Designing a minibinder against a bacterial YkgJ family protein

The target is a bacterial YkgJ family cysteine cluster protein, or possibly one domain of it. Its site consists mainly of an exposed strand and the loop that follows, offering backbone hydrogen bonds, hydrophobic side chains and several charges. Every structure and binding outcome here comes from computational prediction, and none has been measured.

Target sequence: MQSFKDYQKLITEVDQLCYEIRQSYGKYIACKKGCAGNCCQRHINVFPVEAIAFGLALRTFPQELADRIRHMACVATSFGPCPLLEDGACLMYESRAIICRTHGYPILNEYRGQRTVGFCHKNFKNVPSISEDRLIELAPLNKRLAAINQRFTKEFDGWRPMADRFTIGEALMLDIPFH

The 75-residue starting binder: MSERLERIESLLDQLVVLIQDIRAQGQGIGKATYDPDDPPPEPGEKRDYNVLTMPTLIERLRRVRERFIEEVKAA

At the outset, binder Gly30 and Ala32 pair through their backbones with target Phe119 and Val117, while Gly28 hydrogen-bonds to target Asn38 and His121. A binder loop carrying Lys46, Tyr49 and Val51 follows the target from Pro128 to Leu135. Each candidate is made from, and compared with, the best design so far, called the parent sequence.

The first candidate combines Asp21→Asn, Thr33→Ala, Tyr34→Trp and Pro55→Ala, and it ranks higher. Binder Tyr34 only grazes target Arg115, whereas tryptophan packs against it, plausibly because a broad aromatic ring suits arginine's flat, charged end. Ala33 gives up threonine's packing on target Thr116, Asn21 brushes that residue, and position 55 stays clear of the interface. The binder's first helix also gains contacts, with Asp13 on target Arg112 and Val16 and Val17 on target Tyr111. The credit cannot be divided, and all four edits enter the parent sequence.

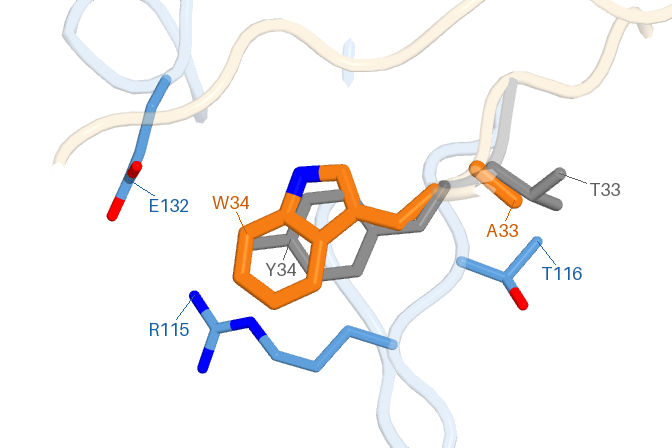
Thr33→Ala and Tyr34→Trp beside target Arg115, Thr116 and Glu132, with old side chains gray, new ones orange and target residues blue. Throughout, dashed lines are the polar contacts of just the one model drawn; only those that persist from model to model count as bonds in the text.

Gln20→Leu, Ala32→Glu, Ala33→Glu and Tyr49→Phe together are predicted to be severely damaging, leaving no reliable binding pose. In the parent sequence, binder Tyr49 lies against target Leu108, Val117 and Leu135 and hydrogen-bonds to Arg115. Phenylalanine keeps the ring but lacks the hydroxyl, while Glu32 puts a charge where the binder's strand meets target Val117. Either could contribute, though neither is tested alone.

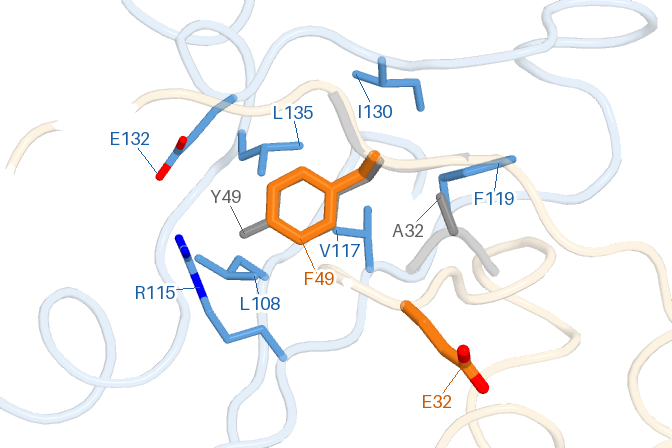
Tyr49→Phe and Ala32→Glu with target Leu108, Arg115, Val117 and Leu135.

With Gln20→Asp and Val51→Ile, the next candidate comes out ahead in the prediction. Binder Ile51 keeps valine's packing on target Phe119, Pro128, Ser129 and Ile130, and its backbone bond to Pro128, while reaching Val127 as well. The extra carbon may fill this largely hydrophobic patch better. Asp20 loses a faint contact with target Tyr111, and binder Lys31 stops packing on target Gly118. Isoleucine offers the readier explanation, but the edits are tested as a pair, and both are kept.

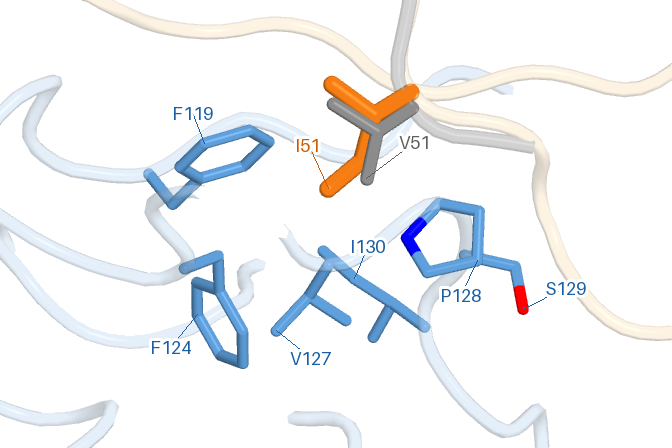
Val51→Ile among target Phe119, Phe124, Val127, Pro128 and Ile130.

Pairing Lys31→Arg with Tyr49→Arg ranks far lower, and the model cannot place the binder with confidence. Lys31, which rests on target Thr116, keeps its charge through the exchange. The edit at binder position 49 looks harsher, since it replaces an aromatic ring with a positive charge among hydrophobic target residues and near Arg115.

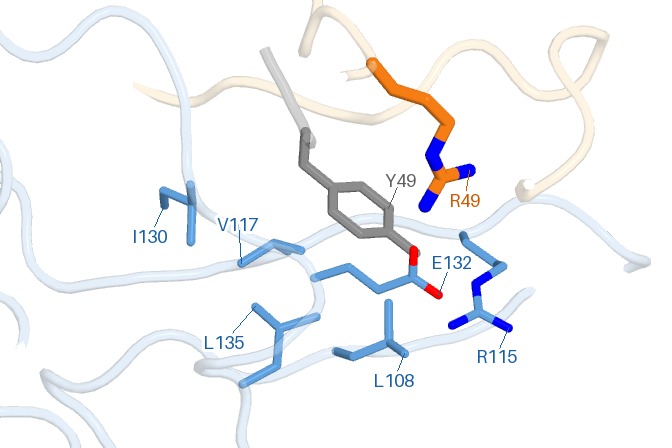
Tyr49→Arg laid onto the parent pose, with target Leu108, Arg115, Val117 and Leu135.

On its own, Lys31→Val is predicted to be advantageous and joins the parent sequence. Lysine's packing on target Thr116 gives way to light touches on Thr116, Val117 and Phe119, which hardly explain the gain. Valine branches at its beta carbon and favors an extended backbone, so it may steady the binder strand that pairs with the target.

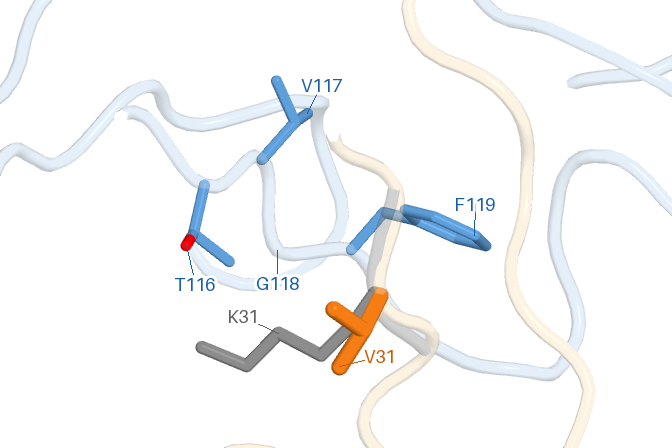
Lys31→Val opposite the target strand from Thr116 to Phe119.

The combination of Asp13→Asn, Ala32→Ile, Lys46→Met and Asp48→Asn falls far behind in the prediction, with no dependable pose. It removes the charges needed for the salt bridges that the parent sequence makes from binder Asp13 to target Arg112 and from binder Lys46 to target Asp133. It also neutralizes Asp48, which hydrogen-bonds to target Ser129, and adds bulk at position 32. Lost charge pairing and crowding are both possible causes.

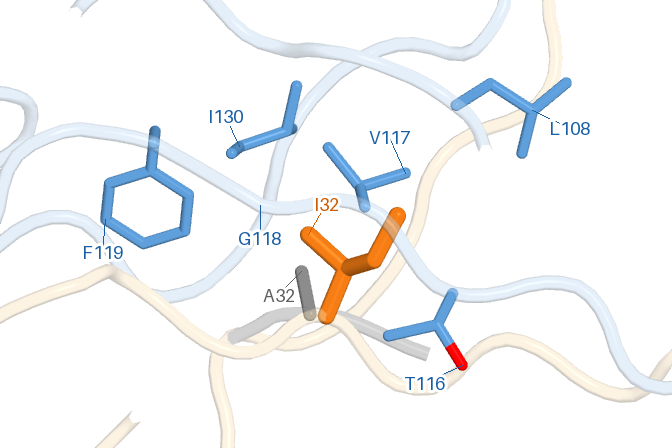
Ala32→Ile laid onto the parent pose, near target Leu108, Val117, Phe119 and Ile130.

A candidate carrying Gly28→Gln, Ile29→Trp, Trp34→Gln and Asn50→Thr ranks lower. Binder Trp29 packs on target His103, Gly118, Phe119 and Cys120, far more than isoleucine does, and Thr50 changes little. However, Gln28 holds target His121 but loses the bond to Asn38, Gln34 gives up the packing on target Arg115, and binder Asp13 loses its bond to the backbone of target Gln114. Added packing in one place need not repay losses elsewhere.

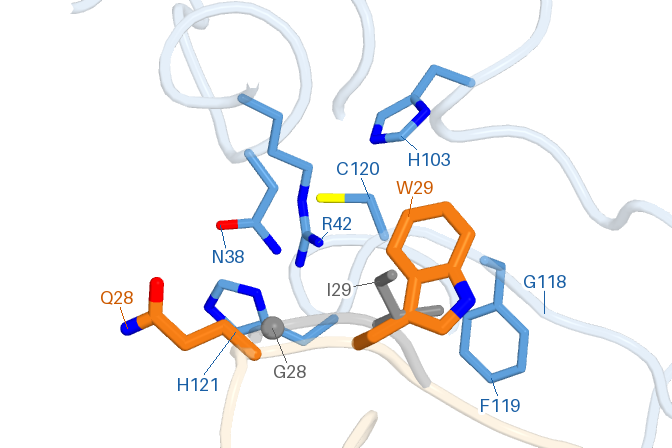
Ile29→Trp and Gly28→Gln with target Asn38, His103, Phe119, Cys120 and His121.

Asp13→Gly, Gly30→Phe, Val31→Gly and Ala32→Ser are jointly predicted to be highly damaging, and no convincing complex emerges. Binder Gly30 lies backbone to backbone with target Phe119, where a large ring may not fit. Glycine at position 31 could loosen the same strand, and at position 13 it removes the salt bridge to target Arg112.

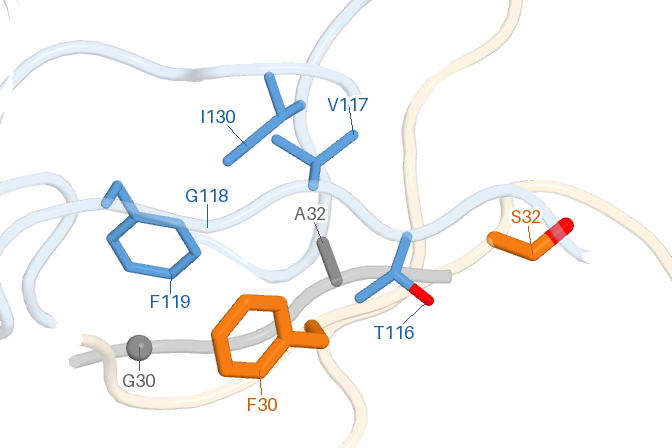
Gly30→Phe and Ala32→Ser laid onto the parent pose, beside target Val117, Gly118 and Phe119.

The candidate with Val16→His, Asn21→Gly, Val31→Ser and Lys46→Leu ranks much lower, its position on the target uncertain. A polar ring replaces the binder valine that packs on target Tyr111, and leucine cannot form a salt bridge with target Asp133. Glycine in the helix and serine in the strand may also make the binder less rigid.

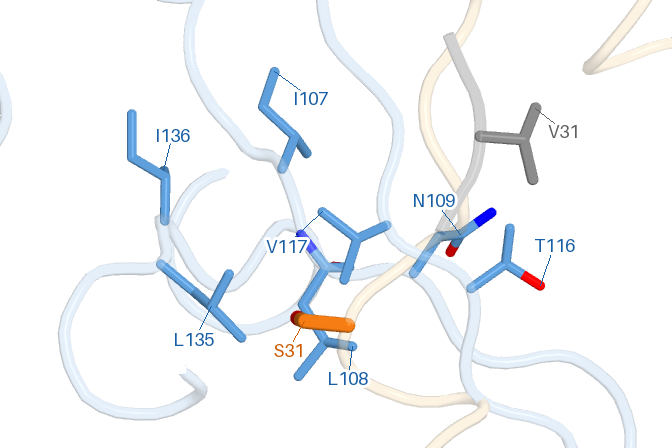
Val31→Ser laid onto the parent pose, with target Leu108, Thr116 and Val117.

Asp13→Tyr, Ile29→Asp, Val31→Leu and Asp48→His come out far behind in the prediction. Binder Tyr13 hydrogen-bonds to target Arg112 but loses the salt bridge and the contacts with Tyr111 and Gln114. Asp29 gains a salt bridge to target Arg42, yet nearby backbone bonds disappear, from binder Gln27 to target Asn38 and between the main chains of binder Gly28 and target His121. His48 keeps the bond to target Ser129 but shifts its packing to Ser131, and Leu31 only skims the target strand. The new charge pair apparently cannot offset the rest.

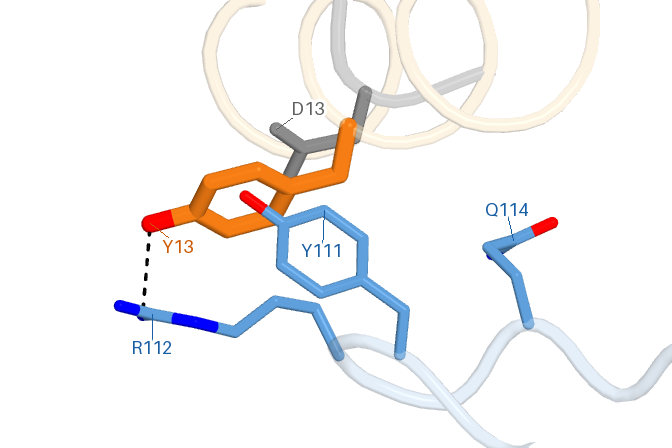
Asp13→Tyr beside target Tyr111, Arg112 and Gln114.

Tested alone, Val31→Leu is predicted to be damaging, though less so than the preceding combination. Leucine adds a slight touch on target Gly118, while binder Ile51 loses its packing on target Ser129. Since leucine is hydrophobic but lacks the beta branch, this suggests that valine's shape matters here.

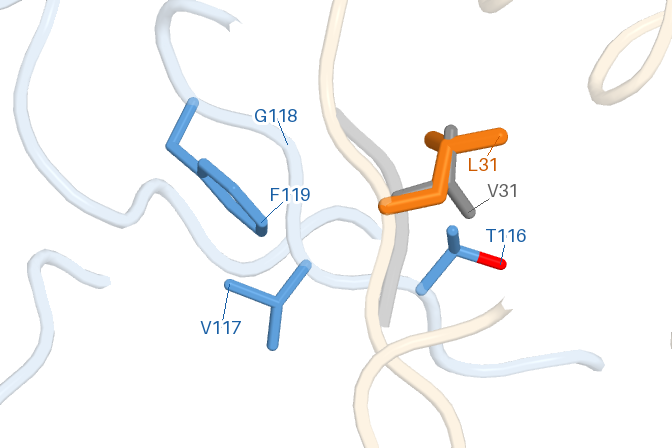
Val31→Leu opposite target Thr116, Val117, Gly118 and Phe119.

Gly28→Leu, Val31→Thr, Glu45→Ala and Asp48→Leu rank far lower as a set and yield no trustworthy pose. Leucine may hinder the backbone bonds of binder Gly28 to target Asn38 and His121, and Leu48 lacks a polar side chain for target Ser129. Glu45 has only a marginal contact to lose. Threonine retains the beta branch, but its own effect cannot be read in this company.

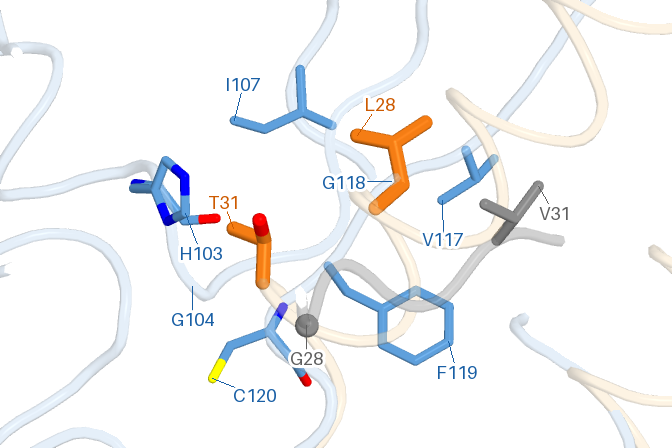
Gly28→Leu and Val31→Thr laid onto the parent pose, near target His103, Val117, Phe119 and Cys120.

Ala33→Val with Lys46→Val comes out behind in the prediction. Binder Val33 gains packing on target Thr116, and Val46 still touches target Asp133 but cannot pair with its charge. Binder Asp48 also slips off target Ile130. The missing salt bridge is a likely cost, although it is not isolated.

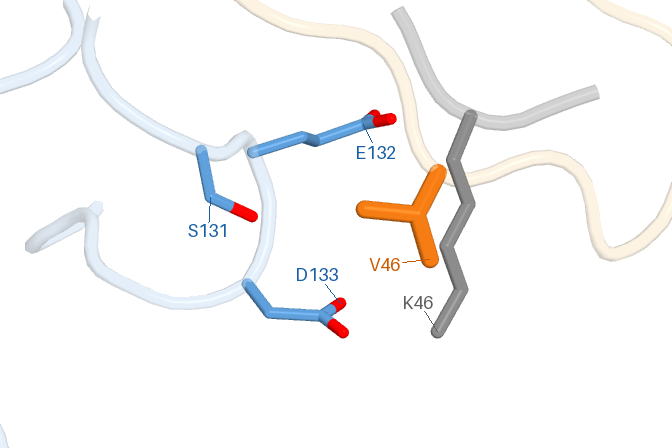
Lys46→Val beside target Ser131, Glu132 and Asp133.

Trp34→Val and Asn50→Pro are predicted to be tolerated, ranking about level with the parent sequence, which stays in place. Binder Val34 leaves target Arg115, and Pro50 grazes target Pro128 and Ser129 much as asparagine does. Binder Asp48 loses its hydrogen bond to target Ser129, while Arg47 gains a main-chain bond to target Glu132. Either the tryptophan and that hydrogen bond are dispensable, or something compensates, perhaps a stiffer loop.

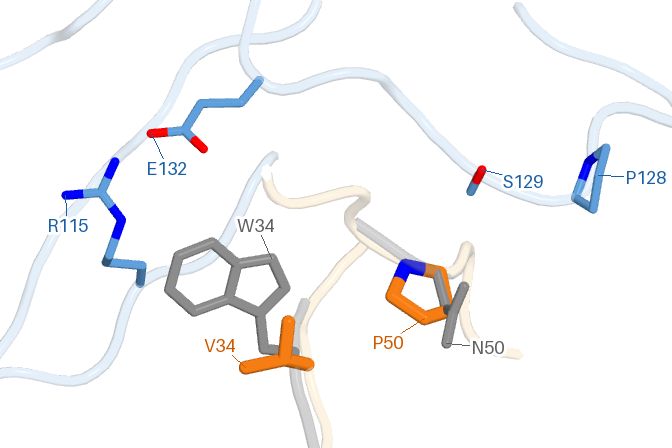
Asn50→Pro and Trp34→Val with target Arg115, Pro128, Ser129 and Glu132.

Arg47→Lys leaves the ranking essentially unchanged and is not adopted. Both binder residues are long and positive, and both make a backbone hydrogen bond with target Glu132, so the contact appears indifferent to the exchange.

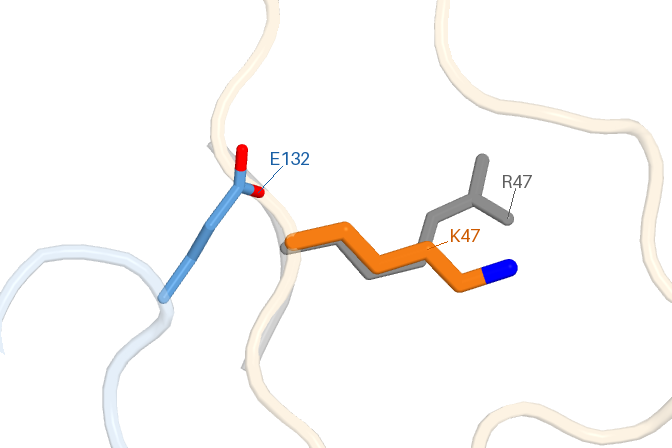
Arg47→Lys beside target Glu132.

The best design overall carries Gln20→Asp, Asp21→Asn, Lys31→Val, Thr33→Ala, Tyr34→Trp, Val51→Ile and Pro55→Ala. It ranks far higher than the starting binder, and its interface is predicted with confidence.

Final sequence: MSERLERIESLLDQLVVLIDNIRAQGQGIGVAAWDPDDPPPEPGEKRDYNILTMATLIERLRRVRERFIEEVKAA

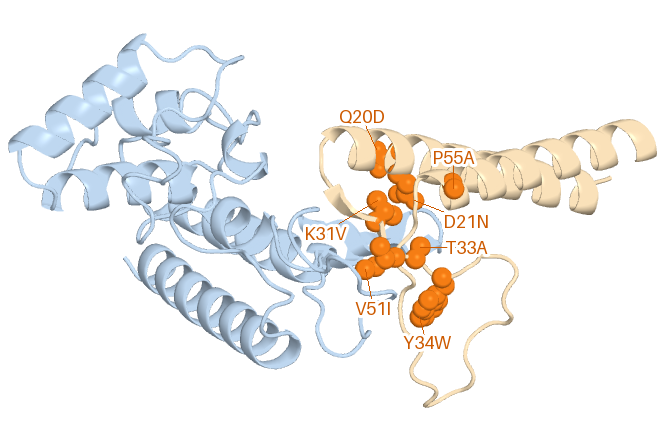
The final complex, with the target pale blue, the binder pale orange and side chains that differ from the start shown as orange spheres.

For this target, the predictions favor a binder strand paired with target Val117 and Phe119, with small residues at binder positions 28, 30 and 32 and valine at 31. In the loop, they favor Tyr49 against target Leu108, Val117, Leu135 and Arg115, and Ile51 in the patch formed by target Phe119, Phe124, Val127 and Ile130. Binder Asp13 and Lys46 supply opposite charges to target Arg112 and Asp133, while Val16 and Val17 cover target Tyr111. Positions 34, 47 and 50 appear more forgiving.

The predictions argue against leucine or lysine at binder position 31. More tentatively, since the evidence comes from combined edits, they also disfavor bulk at 28, 30 or 32, replacing Tyr49, and removing either salt bridge.